The target is 4a-hydroxytetrahydrobiopterin dehydratase from Leptospira: MSSARKMDPEEIRKNLPDSWEVLPIDGVYRIRKNFPFSTYSEGIRFVNEIAREAERLDHHPDLKVGYGNVGLEVFTHSLKGLSNLDLELALFSEKAYKADVS

The starting design is an 84-residue minibinder: GRLSREEIYERLYEALQRRHRSFSGEPAEPDPEAVREAFENLPALRDNVLVVFPFRRLDRPGPVDLIIISARRLKELVREVEAQ

The two are predicted to dock like this:
């Protein structure tokens, strides 16, 4: 089981596409992205893929599921900020999304 | 003293509204039954269980959004609103 290692927001920004928001909410940095989909069922498939990875990492994002999009937001509560696990989940979601819409 | 259970429930409800607004930028309300059920059952939920909150937008008609939060994150959120 890997431990979370704290990462500065600038370190995170260097490793993610510009489409990701890196923002503080109440002094705690989070990362967030909205993923558009053509159908609700495609969004649900993506959510299931994210959930499986979250269980593997034991690190779970918040998700917002609309009819044509999935919003993903994640941070590491125990560190009151961002960690390698947040980055790993974000990079996984990028790869999963690319595969889903190809 | 300490907050009543109803005061904690109200703060949780508002925190969930803020969570949806953070994603969408739009005002919305969670299903109050879903919030109440989650609040009442939360101590018995395993941390890796996913909790689902349907939301309705207030300023336009449309399908519901779902906010999905792990029970661990929801327990953290409850503790945060208790401390406010």
């Amino acid at each position: 089981m890997s431990s979370a290692r704290k990462m500065d927001p600038e370190e995170i920004r260097k490793n993610l596409p510009d489409s990701w928001e890196v923002l503080p909410i109440d002094g705690v940095y989070r990362i967030r992205k909205n993923f558009p989909f053509s159908t609700y069922s495609e969004g649900i498939r993506f959510v299931n893929e994210i959930a499986r990875e979250a269980e593997r990492l034991d690190h779970h994002p918040d998700l917002k599921v609309g009819y044509g999009n999935v919003g993903l937001e994640v941070f590491t509560h125990s560190l009151k900020g961002l960690s390698n696990l947040d980055l790993e989940l974000a990079l996984f979601s990028e790869k999963a999304y690319k595969a889903d819409v190809s | 003293g300490r907050l009543s259970r109803e005061e904690i429930y109200e703060r949780l409800y508002e925190a969930l509204q803020r969570r949806h607004r953070s994603f969408s930028g739009e005002p919305a309300e969670p299903d109050p039954e879903a919030v109440r059920e989650a609040f009442e059952n939360l101590p018995a939920l395993r941390d890796n269980v996913l909790v689902v909150f349907p939301f309705r937008r207030l300023d336009r008609p449309g399908p519901v959004d779902l906010i999905i939060i792990s029970a661990r994150r929801l327990k953290e959120l409850v503790r945060e609103v208790e401390a406010q």

The site centers on a target strand running from D62 to V65. The binder's third strand pairs with it through backbone hydrogen bonds, while the first helix reaches the target's R32 and the third helix meets its D58, F75 and H77. All structures and binding outcomes here are computed, not measured. Each variant is made from, and compared with, the best design so far, called the working design.

## N48F

The binder's N48 lies in a loop and only grazes the target's H60. With phenylalanine here, predicted binding drops sharply, and no reliable bound structure emerges. A large aromatic ring may be hard to accommodate, though so faint an original contact explains little.

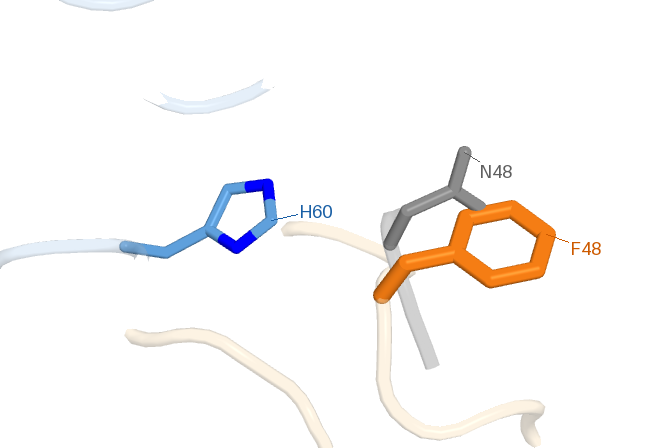
N48F beside target H60, with the old side chain in gray, the new one in orange and the target in blue. Only one of the repeated predictions is pictured each time, with dashes for its possible hydrogen bonds; the text counts only contacts that most of the models share.

## R73I

R73, in the binder's third helix, forms a salt bridge with target D62 and rests against target F75. Isoleucine makes for a much worse predicted binder, whose placement is uncertain. It offers a hydrophobic surface, but probably cannot stand in for arginine's reach and charge.

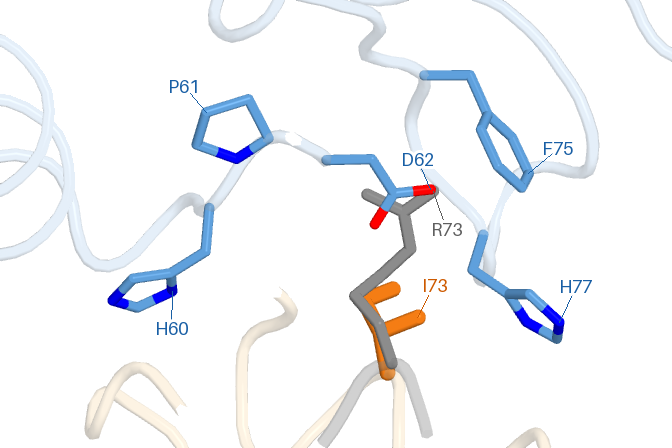
R73I with target H60, D62, F75 and H77.

## R73S

This variant swaps the same arginine, partner to target D62 and F75, for a small polar serine. After R73S, the binder is expected to show a large loss in affinity, and the complex cannot be modelled with confidence. Polarity alone seems to be no substitute for a long, positive side chain.

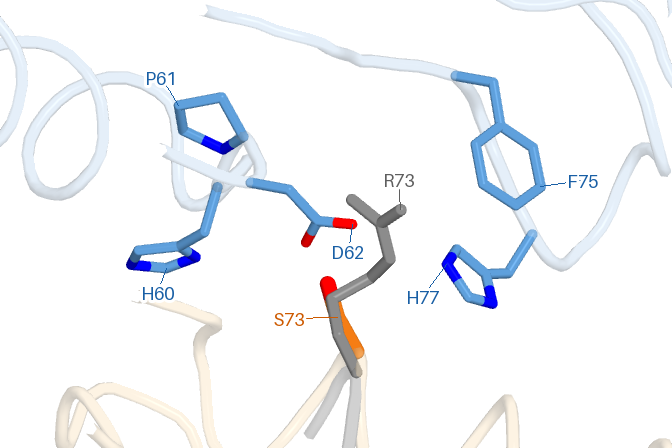
R73S with target H60, D62, F75 and H77.

## F23L

F23, in the binder's first helix, nestles among target R32, D62 to K64, and G71 to E73. If it becomes leucine, binding is predicted to be far poorer. No dependable arrangement results, perhaps because leucine cannot cover the patch that the flat ring spans.

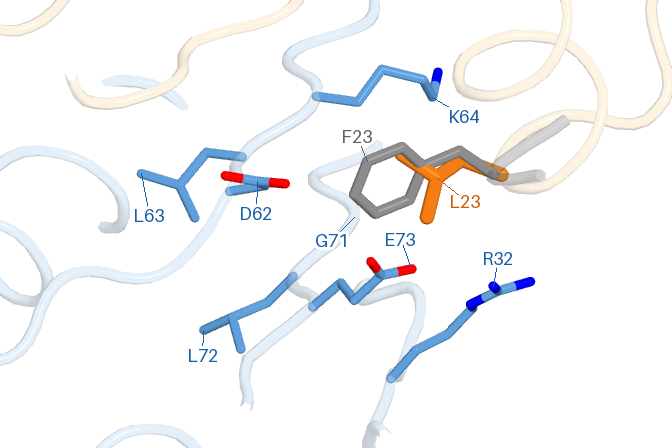
F23L among target R32, D62 to K64, and G71 to E73.

## D65G

On the binder's third strand, D65 lies against target K64 and forms a salt bridge with it. The expected effect of glycine here is much weaker binding, with no trustworthy model of the complex. Glycine removes the charge pair, and its flexibility may also loosen the strand.

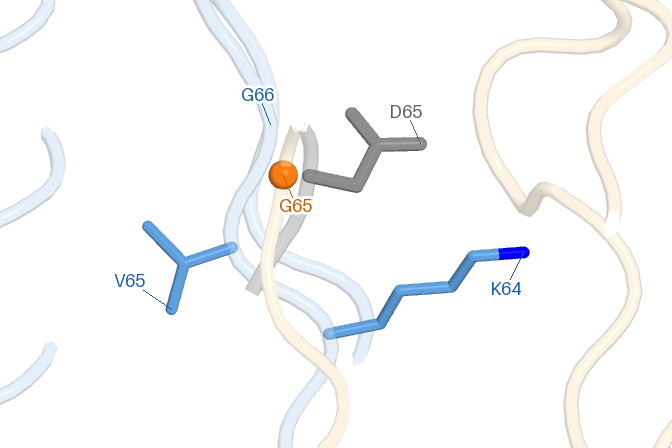
D65G with target K64, V65 and G66.

## F23R

Here arginine replaces the binder's F23, the ring lying across the target strands around K64 and E73. In the predictions, this hurts binding badly and leaves the binder's position unresolved. A positive charge near target R32 and K64 may be unwelcome, but the leucine result suggests that losing the ring is costly in itself.

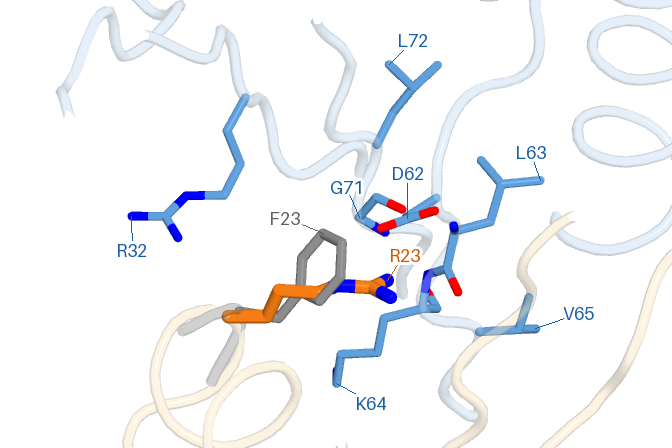
F23R laid onto the earlier design's pose, with target R32, D62, K64 and L72.

## I68F

The binder's I68, on the third strand, shares a backbone hydrogen bond with target L63. Phenylalanine sends predicted binding steeply downward, and no convincing complex forms. Since either residue could supply that backbone bond, the likelier problem is a bulky ring disturbing the fit between the strands.

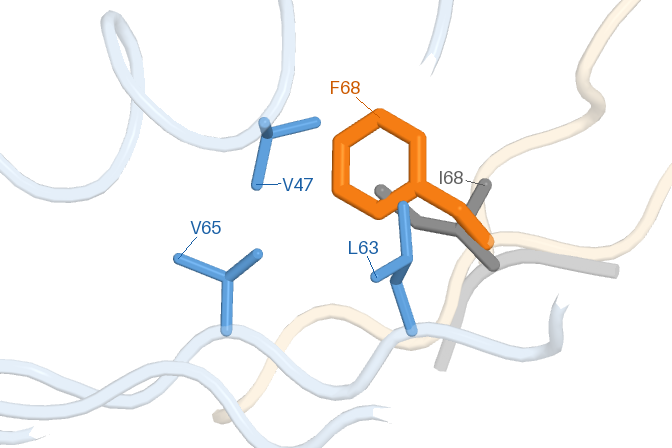
I68F with target V47, L63 and V65.

## I69L

Next along the binder strand, I69 makes only glancing contact with target D62. Leucine makes for a far better predicted binder, and I69L enters the working design. L69 now packs against D62. The two side chains are the same size, so moving the branch point outward probably improves the fit.

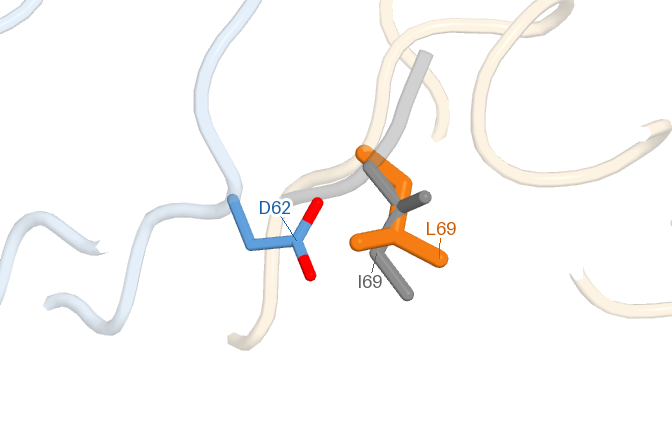
I69L beside target D62.

## R19E

In the working design, R19 of the first helix forms salt bridges with target D62 and E73, while sitting near the like-charged target R30. After R19E, the binder is predicted to lose much of its affinity, and its placement becomes unreliable. Repulsion from the acidic residues plausibly outweighs any attraction to R30.

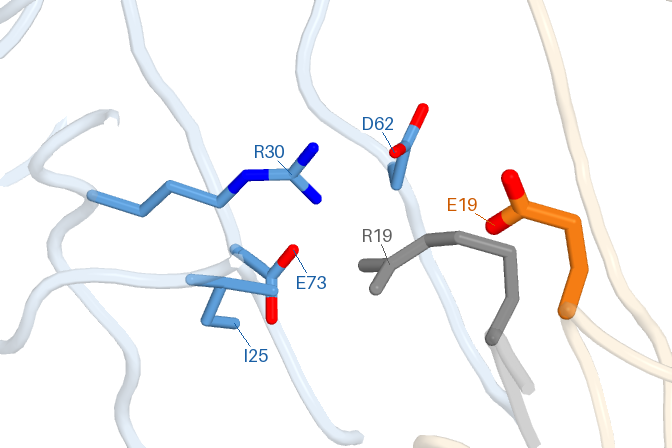
R19E with target I25, R30, D62 and E73.

## R79A

The binder's R79, in the third helix, has no lasting contact with the target. If it becomes alanine, binding is predicted to be better, so the working design is now I69L/R79A. A79 makes no stable contact either, leaving the gain unexplained by the interface. Alanine's preference for helices may contribute.

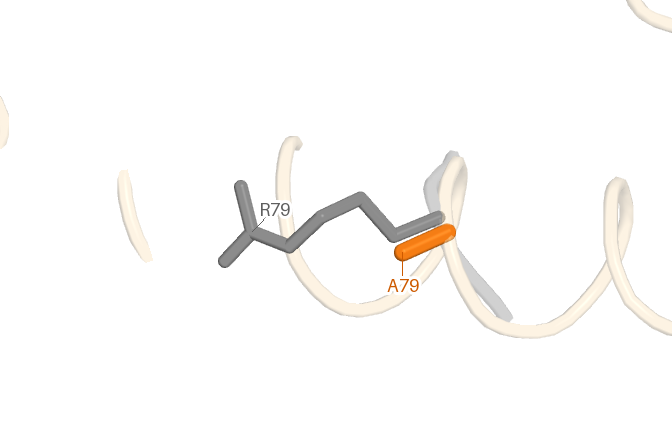
R79A, with no target residue close enough to draw.

## R73G

This replacement strips away the binder's R73 side chain, which still meets target D62 and F75. The expected effect is that binding gets much weaker. G73 keeps no steady hold on the target, and the binder's L69 also loses its packing against D62. As with isoleucine and serine, the missing reach and charge are the likely cause.

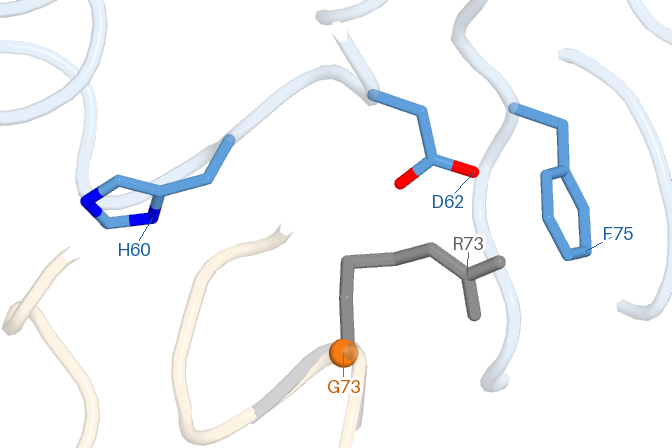
R73G with target H60, D62 and F75.

## S70H

S70, on the binder's third strand, sits against target H60. Histidine here severely hurts computed binding. H70 touches target A51 as well as H60, and the binder's L50, R72 and E80 gain packing on target A51, H60 and H77, respectively. These added contacts do not explain the loss, though the larger ring may strain the fit.

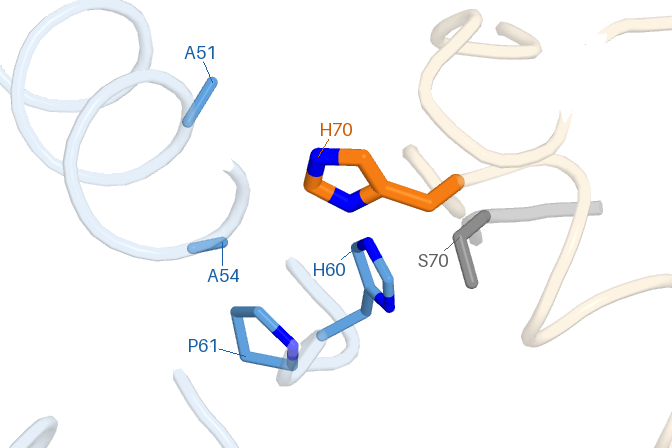
S70H with target A51, A54, H60 and P61.

## I67Y

The binder's I67 leans on target K64 from the third strand. With tyrosine, predicted binding falls a long way. Y67 still touches K64, and adds packing and a hydrogen bond with target D62, while the binder's H20 also meets K64. However, the binder's F23 loses its packing on target D62 and L63, and its D65 no longer packs on K64. Tyrosine appears to gain contacts at its neighbors' expense.

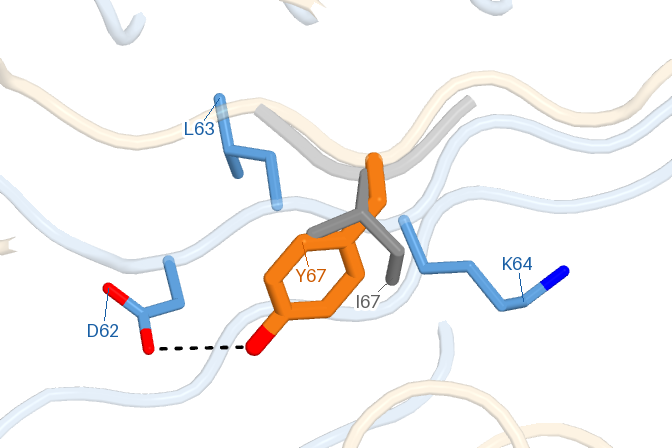
I67Y with target D62, L63 and K64.

## R72N

R72, in the binder's third helix, holds target D58 through a salt bridge and a hydrogen bond to its backbone. Asparagine makes for a far worse predicted binder. N72 has no persistent target contact, presumably because it is neutral and too short to reach that loop.

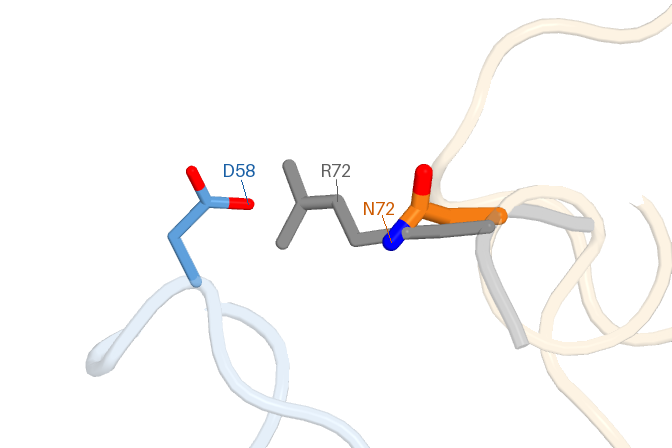
R72N beside target D58.

## L69K

Lysine now replaces the binder's L69, which rests against target D62. After L69K, the binder is expected to show a loss in affinity relative to the working design.

K69 packs on D62 and forms a salt bridge with it. Meanwhile, the binder's R73 loses its own bridge to D62 and hydrogen-bonds to the backbones of target H60 and F75, and the binder's F23 slips off target L72. The lysine may simply compete for a charge that already has a partner, so leucine stays.

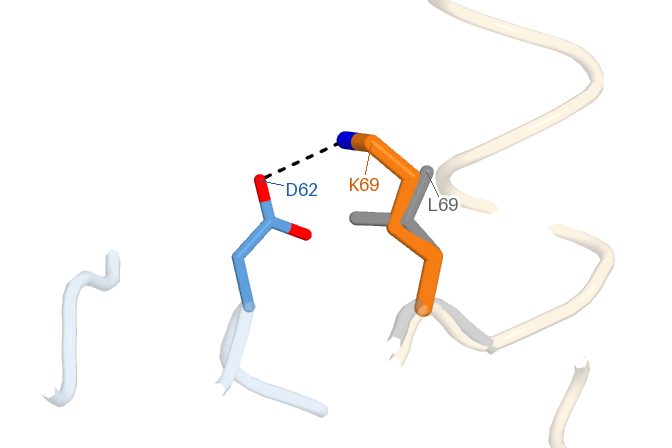
L69K beside target D62.

## E80D

The binder's E80, in the third helix, hydrogen-bonds to target H77. If it is shortened to aspartate, binding is predicted to be better, and E80D joins the working design. D80 keeps the hydrogen bond and also packs against H77, suggesting that the shorter side chain presents the same charge in a snugger position.

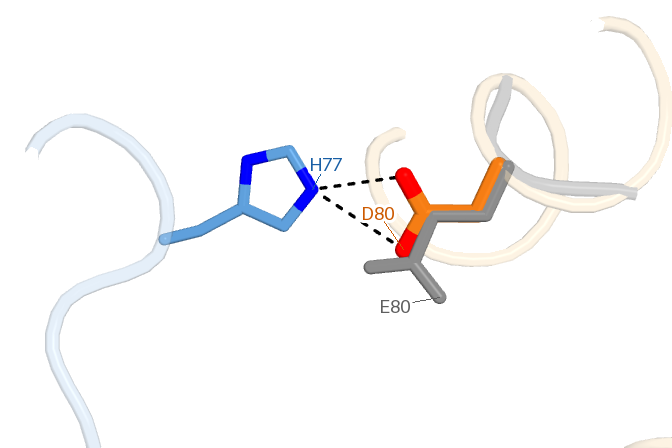
E80D beside target H77.

## What the target wants

The best design overall is I69L/R79A/E80D, predicted to bind far better than the start, with a confidently modelled interface: GRLSREEIYERLYEALQRRHRSFSGEPAEPDPEAVREAFENLPALRDNVLVVFPFRRLDRPGPVDLIILSARRLKELVADVEAQ

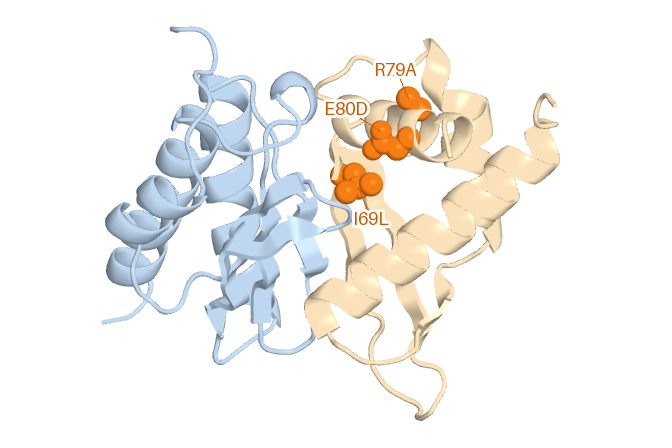
The final complex, with the target in pale blue, the binder in pale orange and the I69L/R79A/E80D side chains as orange spheres.

The predictions favor a binder strand whose L66 and I68 pair with the backbone of target V65 and L63. Along that binder strand, they prefer an acidic D65 and an aliphatic I67 against target K64, leucine at 69 against target D62, and a small serine at 70 beside target H60.

From the binder's helices, they favor an aromatic F23 spread across the target's sheet, and long, positive side chains facing its acids: R19 for target D62 and E73, R72 for target D58, and R73 for target D62 and the neighboring F75 ring. Aspartate at binder position 80 suits target H77, and alanine is preferred to arginine at 79, outside the steady contacts.

The predictions argue against giving up those interface arginines, the F23 ring or the D65 side chain. They also disfavor a competing lysine at binder position 69 and the bulky rings tried at 48, 67, 68 and 70, even where these add contacts.